Editing a nanobody against the tellurite resistance protein TerB

A surface that mixes exposed hydrocarbon, charged side chains and open backbone poses a chemical problem: a binder must cover the greasy parts without stripping polar groups of water and leaving them unpaired. This site on TerB from Xaviernesmea was such a surface, built from largely acidic helices, a connecting loop and the N-terminal tail.

The target sequence was: MPTSASPQDALVYVMVMVAAADAVMADPELRRIGHIVRSLPVFDDFTDHRLVRAARDCATLLAGPEGLDITLEVVREALPTRLHETAYALGAELAAADGRLRLEEMRLLDMLRERLGLDRLVCAALDRAAIARSRRAPSQTT

The starting binder, a 114-residue nanobody, was: QVQLVETGGGLVQPGGSLRLSCTASGFLSKRRLATWYRQAPGKQRELVAVILLRKNATNYTDSVRGRFTISRDNTKNMVYLQMNSLKPEDTAVYYCNVGNNESWGQGTQVTVSS

In silico complex, binder last:
Amino acid sequence: MPTSASPQDALVYVMVMVAAADAVMADPELRRIGHIVRSLPVFDDFTDHRLVRAARDCATLLAGPEGLDITLEVVREALPTRLHETAYALGAELAAADGRLRLEEMRLLDMLRERLGLDRLVCAALDRAAIARSRRAPSQTT
Amino acid sequence: QVQLVETGGGLVQPGGSLRLSCTASGFLSKRRLATWYRQAPGKQRELVAVILLRKNATNYTDSVRGRFTISRDNTKNMVYLQMNSLKPEDTAVYYCNVGNNESWGQGTQVTVSS
């Protein structure tokens, strides 16, 4: 029997949306998502095979003119409320990978906030945390 | 619990057409999302088509884009998959889901053979 999207699949969809805003996700971005998945307890039983499948399903959802709206609705339907902040936090972490949030990523995160009904102050705090976590240690001069 | 019944499958020659139907218990107008999936023997489940039920937004997997059309009729409480220009690789059991229902129907077999 096929299964509907799981909460874990929906978290992957959020990360894929942010990492591949242009509808095509490169292999380095998928590997970054894989690292996050392997490091968090919400994904304890989530396999690499499921990750690849979830990324492929997300690419299908994102294709075409309504892709972002459709994908956000699938995420809303699949996520229990207790994971809404988790979803935003993971999206923010990927968006902040360069140490700053770009305008396109900020717009996407705002759409996610609105779709999941999250408080603006909570999301601002999650954005700040993602930026803080993405900072490099001071480099040593060679 | 939502009950789902898929109908409209059958044996068809390549190039033929079928229309699959999905009925769900309760009112479709109270739902936000419907999807069609398929699973061929020995293969993984594949997402085929999705529709936002509160607006007419649809999407499709690449292998069916331009050939398949997902739609709904709120009056009849039905979701459809119109399948045109069928190919042997479309052979599978087709399943619908309305919302994120964890209960699935038995599906409907589509067989495309020359």

Residues were numbered sequentially along each chain, not by an antibody scheme. Structures and outcomes alike were computed, so a prediction rather than an assay decided each verdict.

The first candidate carried Leu52Trp in the binder's CDR2, and predicted binding got far worse. Leucine had rested against target Asp69, Ile70 and Glu73. With tryptophan the complex could not be placed reliably, so crowding by the large ring was only a plausible explanation.

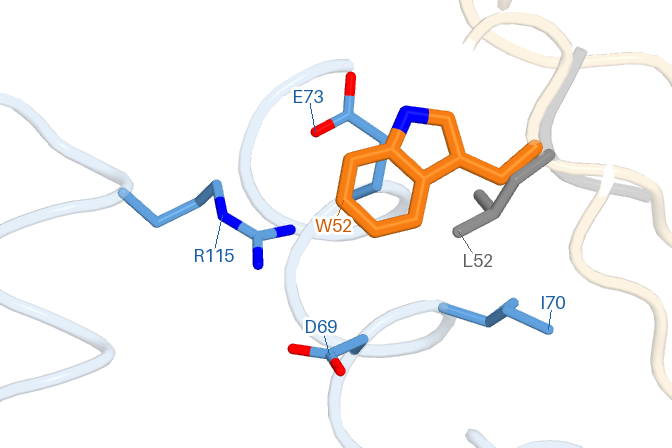
Leu52Trp near target Asp69, Ile70, Glu73 and Arg115, with the old side chain gray, the new one orange and target residues blue. The close-ups each come from a single predicted structure, whose polar contacts are dashed; the discussion ignores those that don't recur across predictions.

For Asn59Ser, also in CDR2, the computed verdict was higher affinity. Asparagine had hydrogen-bonded to the backbone of target Thr60, Leu61 and Ala63. Serine kept the bonds to Leu61 and Ala63 and also nestled against Leu61, suggesting that a shorter polar group fitted more closely. Although binder Lys55 lost its salt bridge to target Glu66, and binder Asn100 its contact with target Glu77, this candidate became the running best.

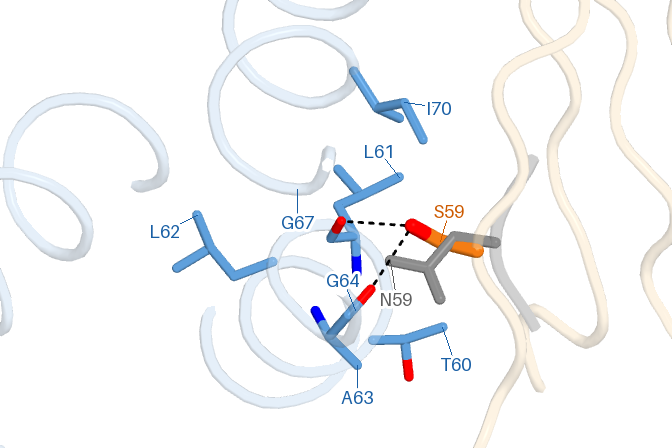
Asn59Ser beside target Thr60, Leu61 and Ala63.

When the binder underwent Asn101Thr in CDR3, its complex was predicted to form more readily. Both side chains only grazed target Ser4, so the contacts did not explain the gain. The edit was carried forward alongside Ser59.

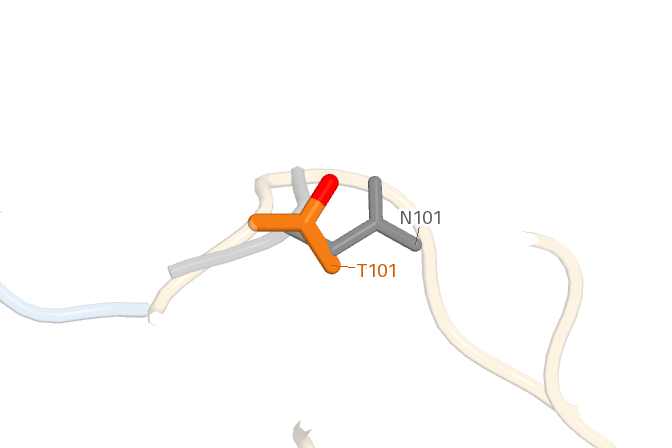
Asn101Thr, with no target residue near enough to be drawn.

With Arg32Ile included in CDR1, the binder was expected to underperform the running best. Arginine had lain along target Glu73, Arg76 and Glu77, forming a salt bridge to Glu73 despite the nearby positive charge of Arg76. Isoleucine reached only Glu73, and binder Leu33 lost contact with target Glu77. A branched hydrocarbon may have been a poor match for this charged patch.

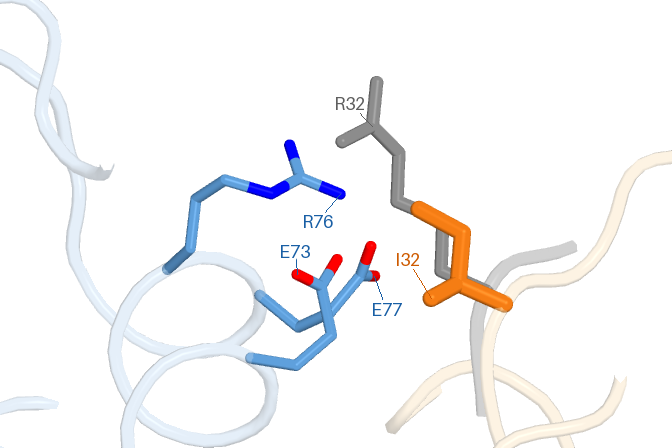
Arg32Ile beside target Glu73, Arg76 and Glu77.

In the next candidate, Leu52Tyr rendered the modelled binder less sticky toward the target. Tyrosine still met target Asp69 and Glu73 but gave up Ile70, while binder Arg32 lost contact with target Glu77. Leucine's hydrophobic pairing with Ile70 therefore appeared to matter, and leucine stayed.

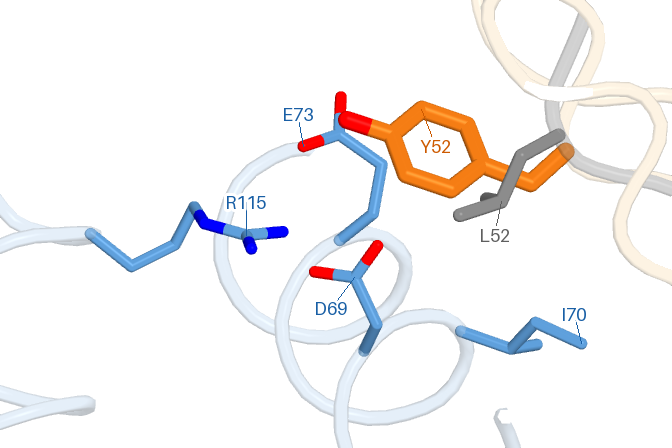
Leu52Tyr near target Asp69, Ile70, Glu73 and Arg115.

Asn100Asp, in CDR3, was predicted to leave the binder far less potent at binding than the running best. Asparagine had touched target Ala5 and hydrogen-bonded to its backbone, whereas aspartate found no stable partner. Binder Ser59 also lost its packing against target Leu61 and its bond to Ala63. Aspartate has asparagine's shape but carries a negative charge and lacks its hydrogen-bond donor, and either difference could have hurt here.

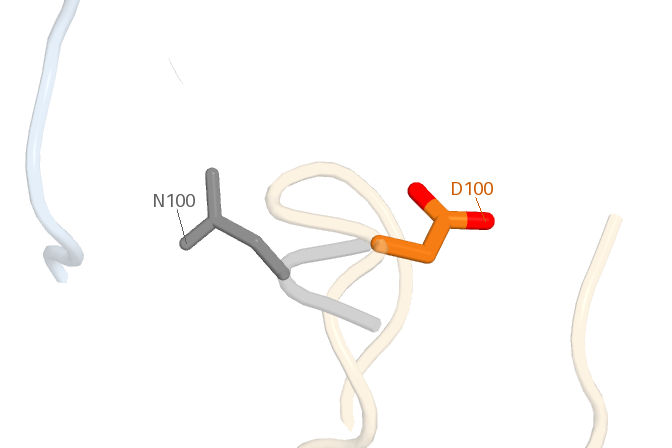
Asn100Asp, with the old binder laid onto the new pose and no target residue near enough to be drawn.

When it came to Ser59Leu, computed binding got far worse. Serine had bonded to the backbone of target Leu61 and Ala63, which a leucine side chain cannot do. No trustworthy arrangement emerged, so the missing hydroxyl and the added bulk both remained possible causes.

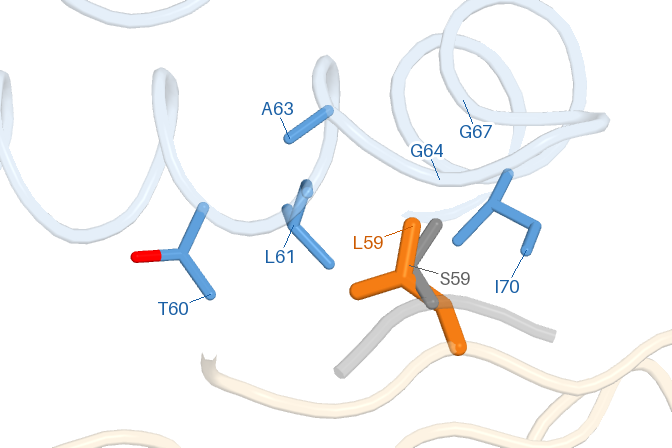
Ser59Leu beside target Thr60, Leu61 and Ala63.

The prediction for Leu52His was reduced affinity. Of leucine's target partners, Asp69, Ile70 and Glu73, histidine retained only Glu73, and binder Arg32 again parted from target Glu77. As with tyrosine, a flat ring seemed unable to replace an aliphatic side chain against Ile70.

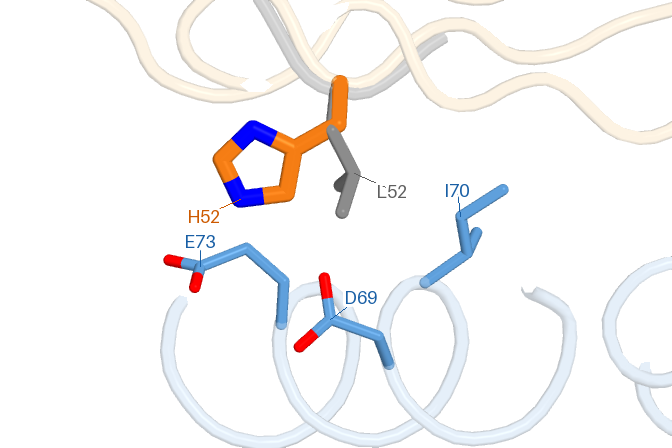
Leu52His beside target Asp69, Ile70 and Glu73.

Once the binder took on Gly99His in CDR3, its complex was expected to form less readily. Glycine had scarcely reached target Glu77, while histidine pressed against it and formed a hydrogen bond. Binder Arg54 gained a salt bridge to target Asp69 but also approached the like-charged target Arg115. These mostly attractive additions did not explain the loss, a reminder that extra contacts need not make a better design.

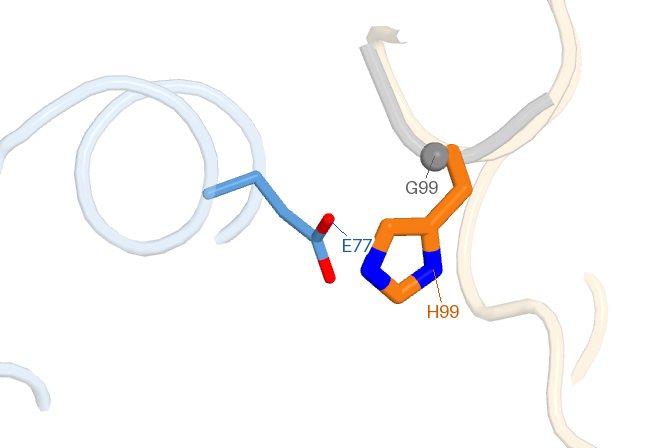
Gly99His beside target Glu77.

With the reversion Ser59Asn in place, the binder was predicted to fall behind the running best. Asparagine recovered its bond to the backbone of target Thr60 but surrendered serine's packing on Leu61. This supported the earlier inference that close fit was worth more here than another hydrogen bond, and serine was retained.

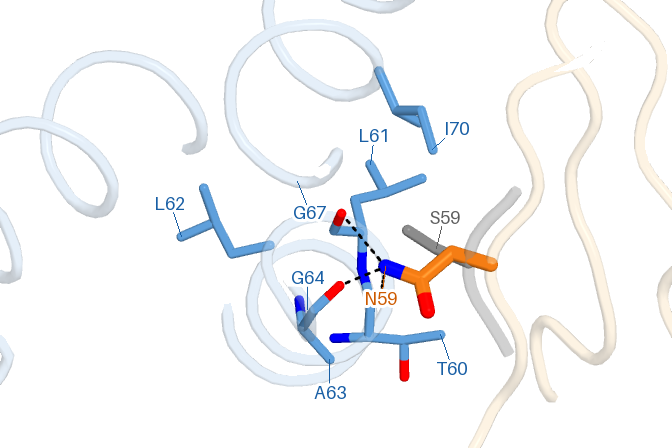
Ser59Asn beside target Thr60, Leu61 and Ala63.

In CDR2, Val50Trp rendered the modelled binder far less sticky. Valine had sat against target Leu61 and Ile70, in the hydrophobic part of the site, and the variant yielded no dependable complex. Tryptophan is hydrophobic too, so its size was the likelier problem.

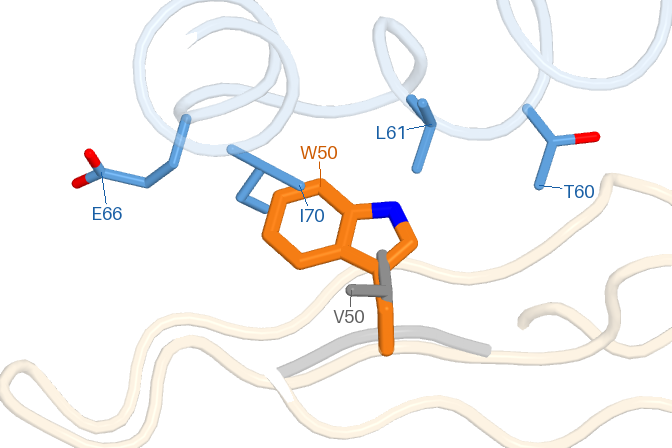
Val50Trp, with the variant laid onto the earlier design's pose, near target Thr60, Leu61, Glu66 and Ile70.

Asn100Ser made the binder, by prediction, far less potent at binding than the running best. Asparagine's hydrogen bond and packing with target Ala5 gave way to a backbone hydrogen bond with target Ser4. Since neutral serine failed as aspartate had, charge could not explain both losses, and the amide itself appeared important.

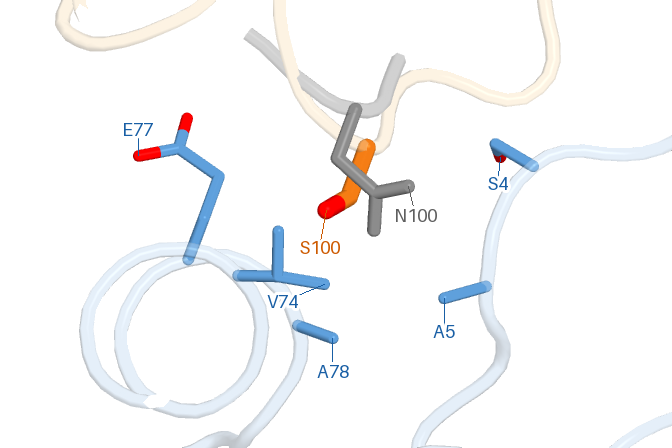
Asn100Ser among target Ser4, Ala5, Val74, Glu77 and Ala78.

As for Ser59Phe, predicted binding became much weaker. The hydroxyl that had engaged target Leu61 and Ala63 was gone, and the binder could not be positioned with any certainty. Together with the leucine result, this suggested little tolerance for nonpolar bulk beside that stretch of backbone.

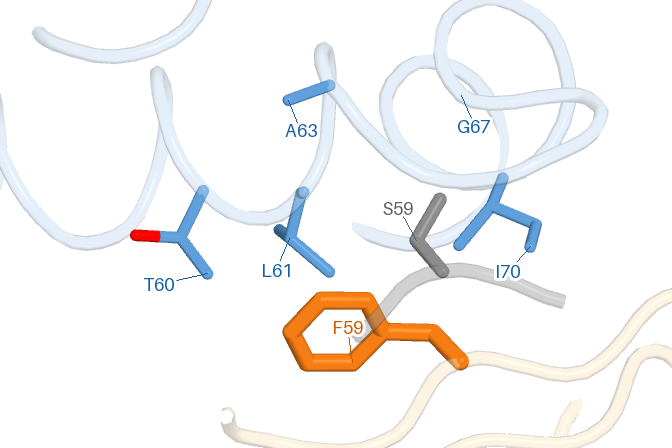
Ser59Phe beside target Thr60, Leu61 and Ala63.

Ala57Val, in CDR2, was computed to be strongly affinity-reducing. Valine touched target Glu66 and Ile70 just as alanine had, but nearby binder Ser59 lost its hold on both target Leu61 and Ala63. The extra methyl groups may have propped this segment away from the target, so that the cost fell on a neighbour.

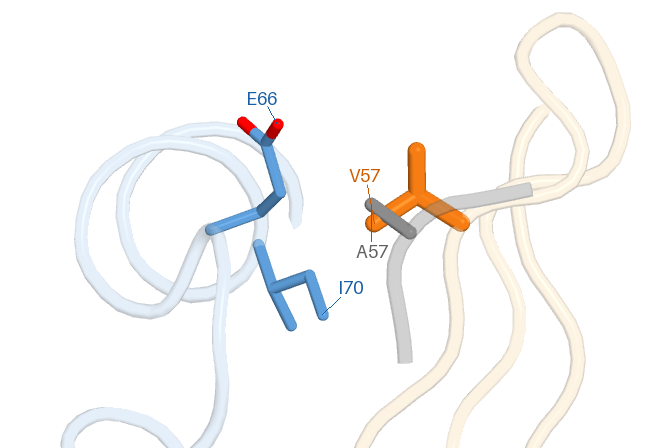
Ala57Val beside target Glu66 and Ile70.

When the binder underwent Arg32Glu, its complex was predicted to form about as readily as before. Glutamate touched only target Glu73, replacing the salt bridge with a meeting of like charges. Elsewhere, binder Arg45 gained contact with target Arg53, and binder Ser59 lost its bond to target Ala63. The contacts did not explain this tolerance, but it suggested that isoleucine had lacked polarity or reach rather than positive charge. Arginine was kept.

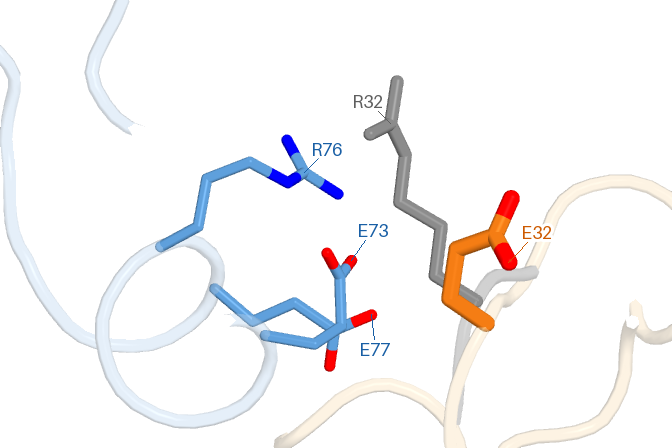
Arg32Glu beside target Glu73, Arg76 and Glu77.

As long as Gly99Asn was included, the binder was expected to outbind the running best. Like glycine, asparagine merely brushed target Glu77, while binder Arg45 gained contact with target Arg53. That contact had also appeared with Arg32Glu without a net benefit, so the cause remained unclear. The edit was adopted.

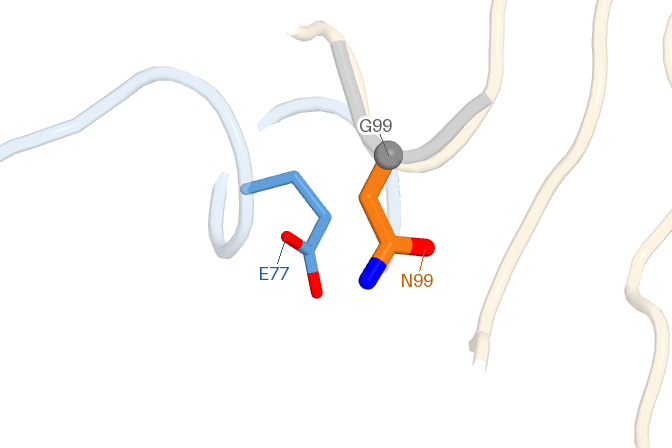
Gly99Asn beside target Glu77.

The overall best design combined Asn59Ser/Gly99Asn/Asn101Thr. Its interface was modelled with confidence, and it was predicted to bind far better than the start.

Its sequence was: QVQLVETGGGLVQPGGSLRLSCTASGFLSKRRLATWYRQAPGKQRELVAVILLRKNATSYTDSVRGRFTISRDNTKNMVYLQMNSLKPEDTAVYYCNVNNTESWGQGTQVTVSS

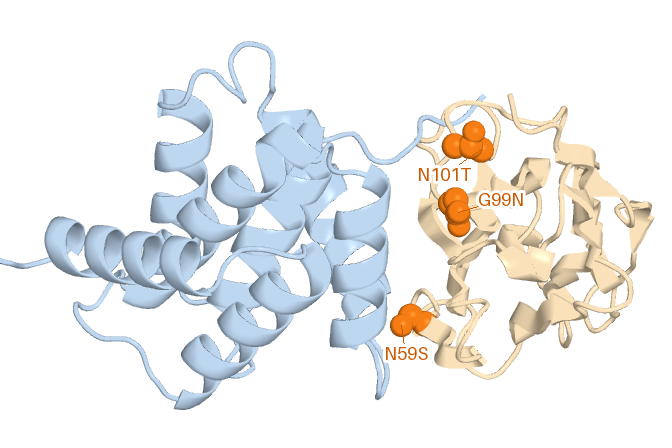
The whole final complex, with the target pale blue, the binder pale orange and the side chains that differ from the start as orange spheres.

Overall, the predictions favored compact aliphatic side chains over the target's Leu61 and Ile70 patch, supplied by binder Val50, Leu52 and Ala57. Against exposed backbone they favored particular polar groups: a small hydroxyl at binder position 59 for target Leu61 and Ala63, and an amide at position 100 for target Ala5. Asparagine at binder position 99 and threonine at 101 helped for less evident reasons, although Thr101 made a backbone hydrogen bond with target Ser4 in the final complex. Binder position 32 accepted a long side chain of either charge.

The binder's framework residues Arg45, Tyr95 and Trp104 held the target's N-terminal tail, and binder Lys55 paired with target Asp69, but no edit tested them. The changes to avoid in the binder, by prediction, were aromatic rings at 50 or 52, extra bulk at 57 or 59, isoleucine at 32, histidine at 99 and loss of the amide at 100.